Engineer: How does a binder cover a mostly nonpolar helical surface bordered by loops and a few charged side chains? That is the problem at this site on an Rrf2 family transcriptional regulator from Alphaproteobacteria.

The target sequence is: MPLLSRKGILAIAAVIDVALNSESRPVSAKALASRQGLPPRHLEPVLQALVHDGILRGVRGPHGGYALGRDKADITANEILRAAGTVEDASDNPLPGSFLVAGVVLPALEQAEQAFASALGTIHLHELVKRAQTAAAP

The starting minibinder, 69 residues long, is: SSELREYLENLRAALEFLAPFFTPEQRRRARRIGRRIERILRRGGDEFSPEAIEVFQQFAALINEFANQ

Computed backbone of the complex, before any changes:
């Protein structure tokens, strides 16, 4: 999905939630889904993609769930969005192009996507966590 | 079409995500781009018009400036 899709938003929110809530024990998919107001089945593919890319790690057992796979200073927002982009999408068809529209539209979309990915490469998870803690403070 | 609408909605979400990191001047530019997106969406937003292309270009310019600061 281009730019910041729904899957991308869910992935970023999930990683922030794990970073905030996994200090004493891993965060279960059920607890995470409950805080986000979503059924757990909507999050499971995203969580598995985040584990596959080393952003999260799974912990087995009765107190299992998810924890960060790397230090939050070493995780960029771009990595999180890229992991979310590997989740299968129902609308995965390539666009047919008219040469006129494709010659102007596609380059503009590519420039926007490249700019956004570059910007996300400069934003680390620890900054996102810090902002989330400030927004949640009484 | 639905593709343009989705791109415009995702672009608006990207601006909102980055807004806390923008300078006041960048935030003003982001708000202007956002209002332009809303106008395109209100008119149907079904085709990749020259106006939509300009919005993508304005977004790219703003975000490249942010990324290089």
């Amino acid at each position: 999905m281009p730019l910041l899709s729904r899957k991308g938003i869910l992935a970023i929110a999930a990683v922030i939630d794990v970073a905030l809530n996994s200090e004493s024990r891993p965060v279960s998919a059920k607890a995470l889904a409950s805080r986000q107001g979503l059924p757990p089945r909507h999050l499971e593919p995203v969580l598995q993609a985040l584990v596959h890319d080393g952003i999260l790690r799974g912990v087995r057992g009765p107190h299992g769930g998810y924890a960060l796979g790397r230090d939050k200073a070493d995780i960029t927002a771009n990595e999180i969005l890229r992991a979310a982009g590997t989740v299968e999408d129902a609308s995965d068809n390539p666009l047919p192009g008219s040469f006129l529209v494709a010659g102007v539209v596609l380059p503009a979309l590519e420039q926007a996507e490249q700019a956004f990915a570059s910007a996300l490469g400069t934003i680390h998870l620890h900054e996102l966590v810090k902002r989330a803690q400030t927004a949640a403070a009484p | 079409s639905s593709e343009l609408r989705e791109y415009l909605e995702n672009l608006r979400a990207a601006l909102e995500f980055l807004a806390p990191f923008f300078t006041p001047e960048q935030r003003r530019r982001a708000r202007r781009i956002g209002r332009r997106i809303e106008r395109i969406l209100r008119r149907g937003g079904d085709e990749f018009s020259p106006e939509a292309i300009e919005v993508f270009q304005q977004f790219a310019a703003l975000i490249n400036e942010f990324a290089n600061q």

Analyst: The binder meets the site with helices 1 and 3 and a loop. All the structures and binding outcomes here are computed, not measured.

Engineer: Say whether N10Q with E25D raises binding.

Analyst: It doesn't; predicted binding falls. In helix 1, Asn10 hydrogen-bonds to the target's Pro2 backbone and touches Leu4, whereas the longer Gln10 moves both interactions to Leu3. Binder position 25, in helix 2, makes no lasting contact either way. Neither edit can be blamed alone, and the start remains the working design.

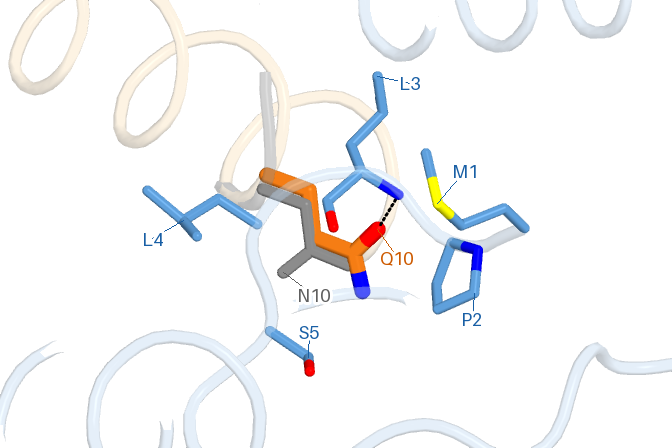
N10Q, with the old side chain gray, the new one orange and target residues Met1 through Ser5 blue. The close-ups each come from a single predicted structure, whose polar contacts are dashed; the description keeps to bonds found in a majority of the models.

Engineer: Does N10Q with I63M outperform the working design?

Analyst: It does in the prediction, and both edits are kept. Gln10 now lies along the target's Leu3, Leu4 and Ser5. In helix 3, Ile63 reaches only the target's Ala115, while the flexible Met63 adds Phe116 and Ala119. That wider coverage may outweigh the contacts lost by binder Ala60 and Ala67.

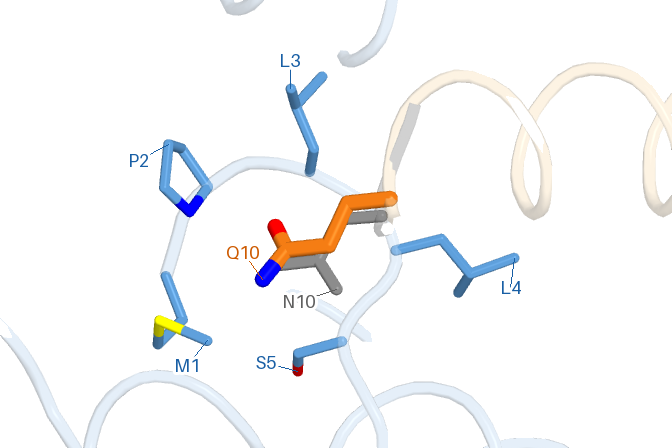
N10Q beside target residues Met1 through Ser5.

Engineer: How does Q10Y stack up?

Analyst: Behind on predicted binding. Tyrosine trades the target's Leu3, Leu4 and Ser5 for Pro2, and binder Leu11, Ala13 and Phe17 also lose contact with that loop. The bulky ring may displace it.

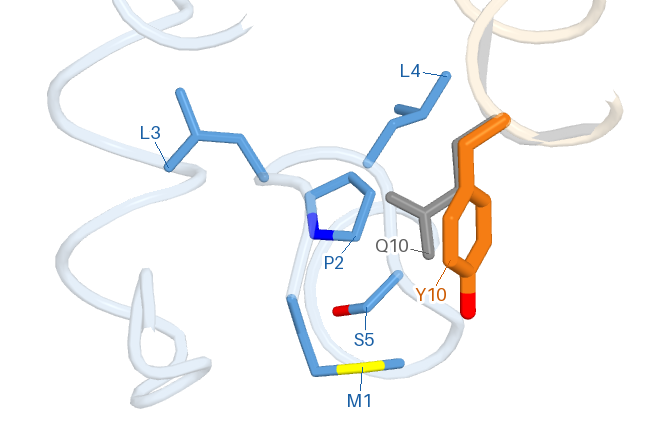
Q10Y beside target residues Met1 through Ser5.

Engineer: Would F21I compromise the binder's hold?

Analyst: Yes, the predicted loss is large. Phe21 in helix 1 spans the target's Ile123, Leu128 and Arg131. Isoleucine misses Leu128, and binder Gln10 loses contacts too. A short, branched side chain seems a poor substitute for a ring.

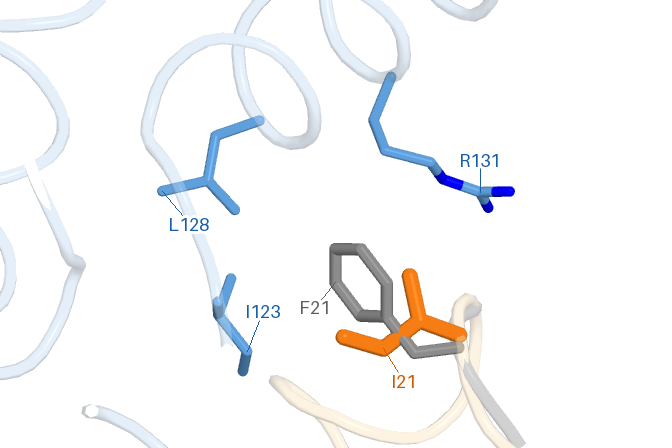
F21I with target Ile123, Leu128 and Arg131.

Engineer: Gain, loss or no change from P20W?

Analyst: No real change is predicted, so proline stays. Tryptophan still touches the target's Arg131 and adds Thr134. However, the backbone hydrogen bond to Arg131 shifts from binder position 20 to Phe17, and Phe21 loses that arginine, so the changes may cancel.

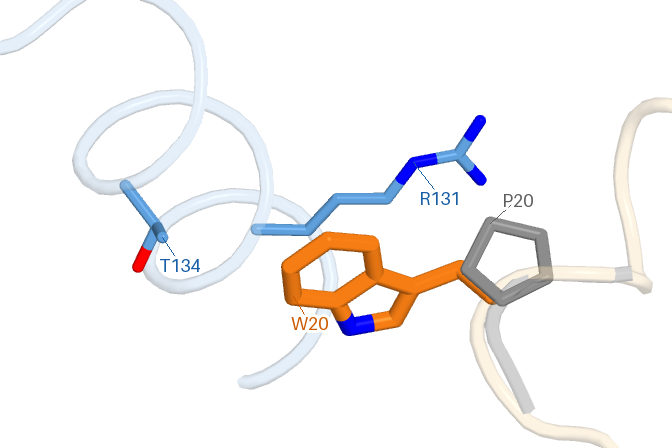
P20W with target Arg131 and Thr134.

Engineer: Do A60L and F66V together raise binding?

Analyst: No, predicted binding drops sharply. In helix 3, Ala60 grazes the target's Gln111, Ala112 and Ala115, and Phe66 rests on Ala119 and Ile123. The variant cannot be placed reliably on the target, so crowding by leucine and loss of the ring are only guesses.

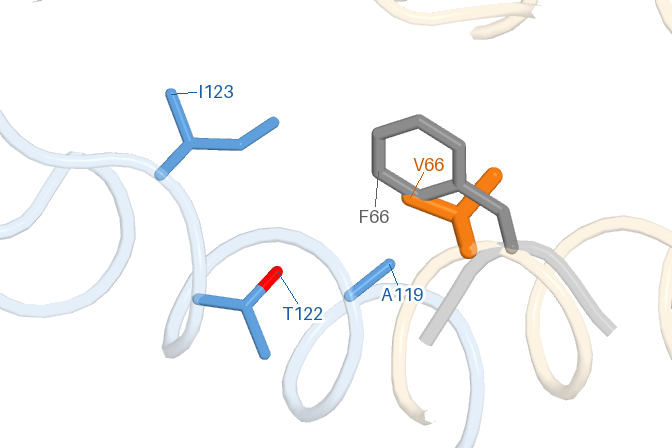
F66V with target Ala119, Thr122 and Ile123.

Engineer: Is it fair to say P20D beats the working design?

Analyst: No, it is predicted to be on par and isn't kept. Aspartate stops packing against the target's Arg131 and forms no salt bridge, but preserves the backbone hydrogen bond. The side chain here seems to matter little.

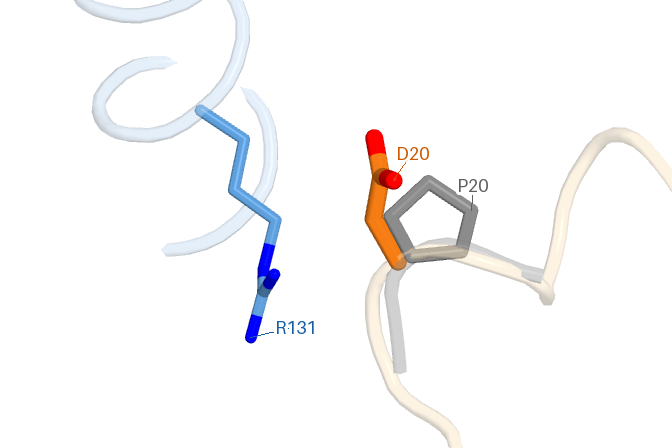
P20D with target Arg131.

Engineer: Where does F21Y stand?

Analyst: Roughly level in the prediction, so Phe21 stays. Tyrosine keeps the target's Ile123 but loses Leu128 and Arg131, and binder Pro20 loses its hydrogen bond. Since isoleucine also loses Leu128, aromatic shape probably matters more than that contact.

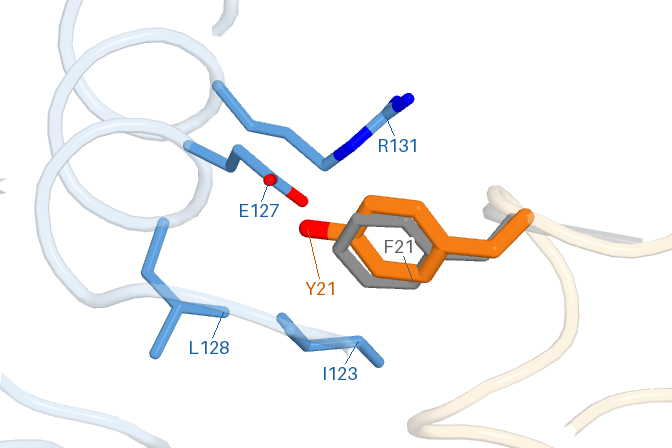
F21Y with target Ile123, Glu127, Leu128 and Arg131.

Engineer: Is A14G likely to loosen the hold?

Analyst: Unlikely; the modelled hold tightens, and the edit is kept. Ala14 in helix 1 sits against the target's Phe116, while glycine only brushes it and Leu4. Binder Leu18 gains target Ile123, though binder Phe56 loses Leu109. Glycine usually destabilizes helices, but removing the methyl may let this one settle more favorably.

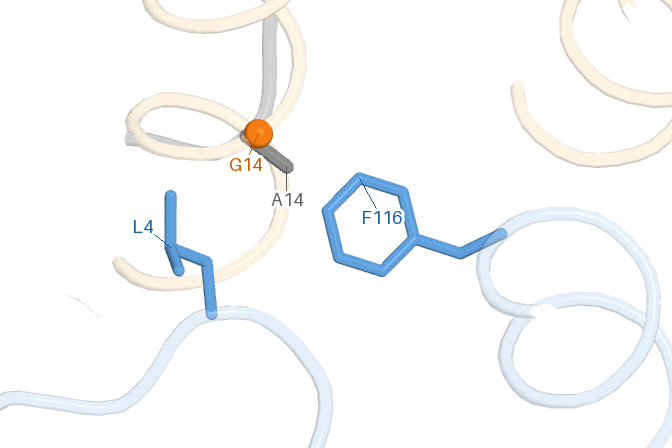
A14G with target Leu4 and Phe116.

Engineer: Is L11Q a gain, a loss or neither?

Analyst: A predicted loss. Both side chains touch the target's Leu3 from helix 1, and binder Phe56 and Ala60 even gain contacts, so contacts alone don't explain it. Burying a polar amide against leucine may be costly.

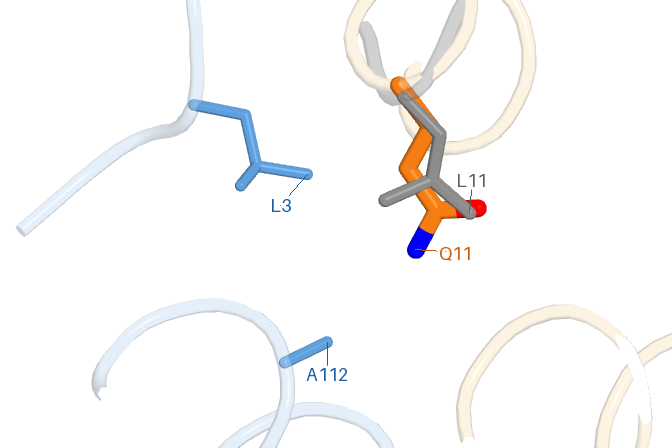
L11Q with target Leu3 and Ala112.

Engineer: Say whether E3A improves binding.

Analyst: It does, as computed, and joins the working design. Glu3, early in helix 1, leans on the target's Pro96; alanine just skims Asn93, Pro94 and Leu95. Binder Glu6 now hydrogen-bonds to Asn93, and binder Tyr7 reaches Leu3. The smaller residue may let its neighbors approach.

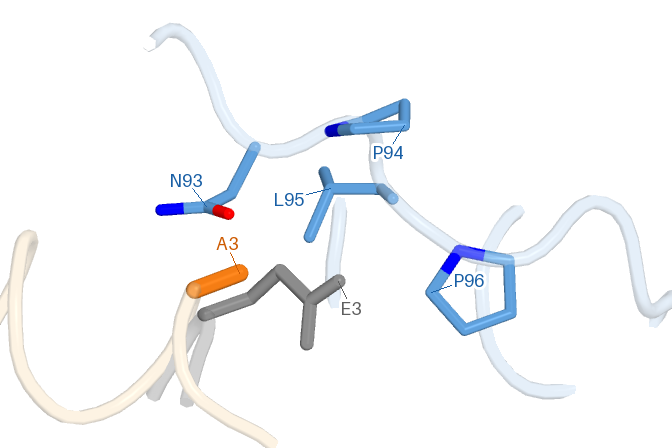
E3A beside target residues Asn93 through Pro96.

Engineer: Does F66Y outperform that design?

Analyst: No, predicted binding is comparable, and Phe66 stays. Tyrosine holds the target's Ala119 but gives up Ile123, so the added hydroxyl appears tolerated without being useful.

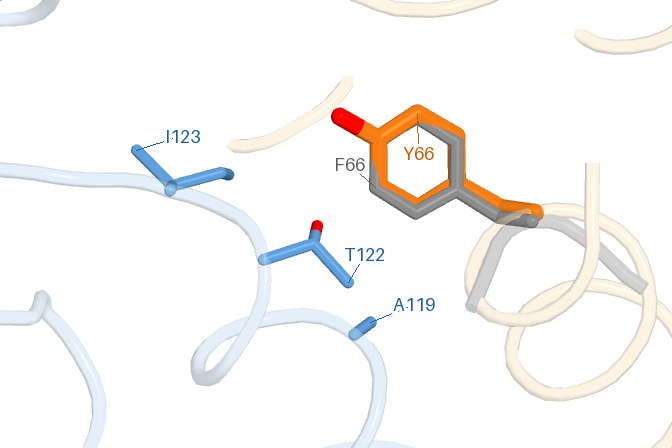
F66Y with target Ala119, Thr122 and Ile123.

Engineer: How does Y7V with F17I compare?

Analyst: Far behind in the prediction. Tyr7 covers the target's Leu3, Leu95 and Leu109, and valine retains only Leu109. Phe17 nestles among the target's Leu4, Ile12, Leu120 and Leu128, and isoleucine retains only Leu4. Both edits strip nonpolar packing from helix 1, and their shares can't be separated.

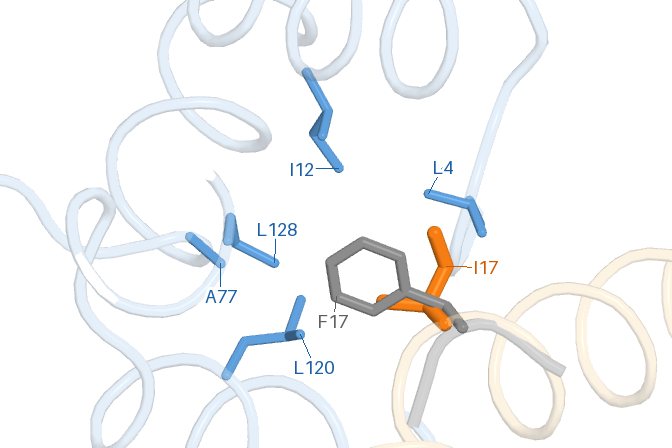
F17I with target Leu4, Ile12, Ala77, Leu120 and Leu128.

Engineer: Would Q10R with M63L weaken the hold?

Analyst: Unlikely; it is expected to stay about the same, and neither is kept. Arginine retains glutamine's partners and adds hydrogen bonds to the target's Met1 and Pro2 backbone, while leucine covers the same residues as methionine. The new bonds may merely replace bonds to water, or the edits may offset each other.

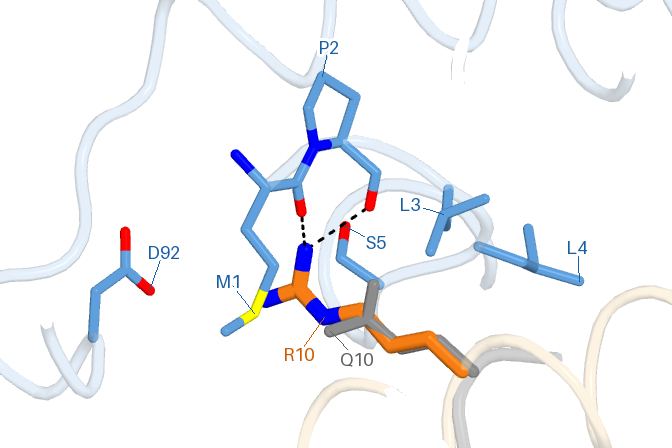
Q10R with target Met1 through Ser5 and Asp92.

Engineer: Gain, loss or no change from Y7K?

Analyst: No appreciable change is predicted, so Tyr7 stays. Lysine keeps the target's Leu109 and loses Leu3 and Leu95, perhaps compensating through its salt bridge with Glu113. This tolerance hints that F17I drives the earlier loss, although valine couldn't form such a bridge.

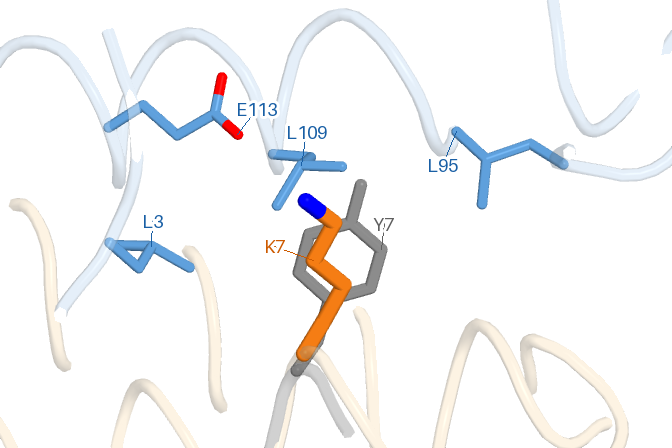
Y7K with target Leu3, Leu95, Leu109 and Glu113.

Engineer: Does F59L raise binding?

Analyst: No, it lowers predicted binding greatly. Phe59 in helix 3 bridges the target's Leu3, Ala112 and Phe116, whereas leucine reaches only Ala112. Binder Glu6, Tyr7 and Phe48 lose contacts too. The ring apparently fills a space between target loop and helix that leucine cannot.

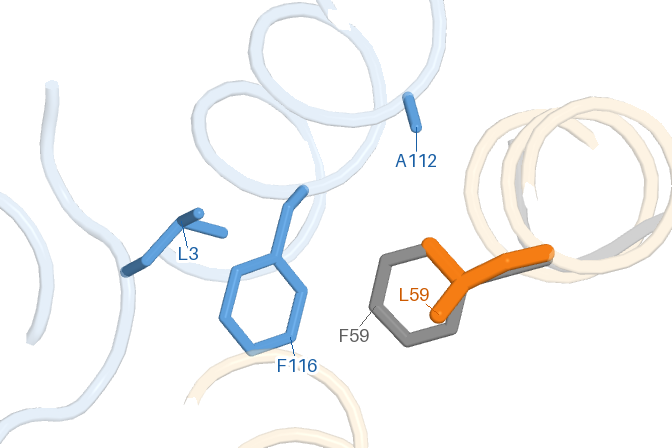
F59L with target Leu3, Ala112 and Phe116.

Engineer: Is it true that E6S beats the working design?

Analyst: No, the two are predicted to be on par, and Glu6 stays. Serine loses the hydrogen bond and packing with the target's Asn93, suggesting that these contribute little and don't explain the gain from E3A.

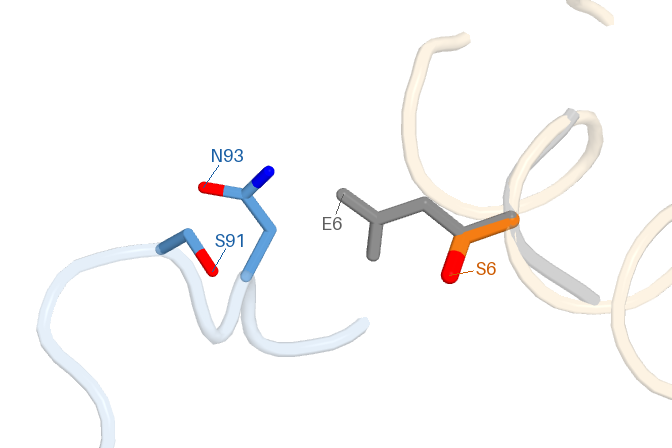
E6S with target Ser91 and Asn93.

Engineer: How does Q10N stack up?

Analyst: Roughly level in predicted binding, so Gln10 stays. Asparagine regains the hydrogen bond to the target's Pro2 backbone and keeps Leu4 and Ser5, but leaves Leu3. This points to I63M as the useful half of the earlier pair, although the surrounding design has changed.

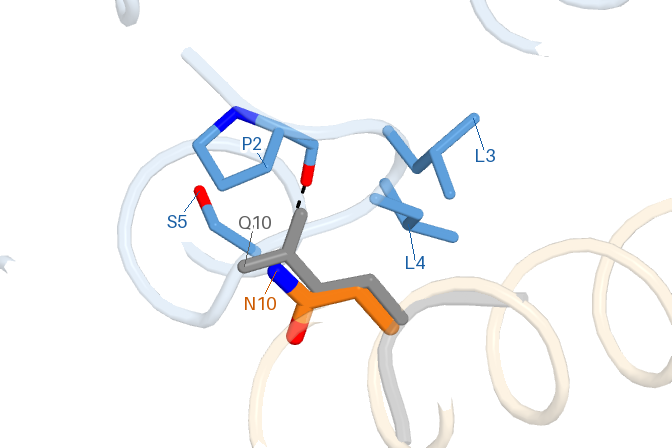
Q10N beside target residues Pro2 through Ser5.

Engineer: Which design comes out best overall?

Analyst: The one carrying E3A, N10Q, A14G and I63M. It is predicted to bind far better than the start, with a confidently modelled interface.

Its sequence is: SSALREYLEQLRAGLEFLAPFFTPEQRRRARRIGRRIERILRRGGDEFSPEAIEVFQQFAALMNEFANQ

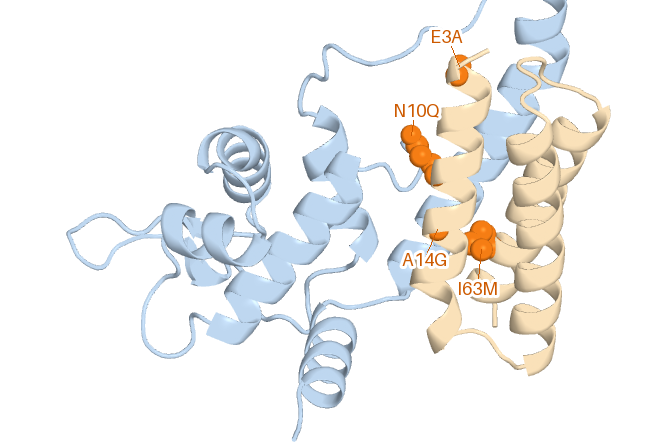
The final complex, with the target pale blue, the binder pale orange and side chains that differ from the start as orange spheres.

Engineer: What does this target want from a binder?

Analyst: The predictions favor a broad nonpolar face, with aromatic rings at binder positions 21 and 59 and probably 17. A ring at 66 may help too, though it is only removed alongside another edit. They favor leucine at 11, methionine or possibly leucine at 63, and small residues at 3 and 14. Binder Leu18, Phe48, Ile53 and Phe56 extend the face but are untested.

Positions 6 and 20 are permissive, 7 accepts tyrosine or lysine, and 10 takes several polar side chains. Extra hydrogen bonds and salt bridges bring no clear predicted gain. Avoid tyrosine at 10, a polar amide at 11, and smaller branched side chains in place of the central rings.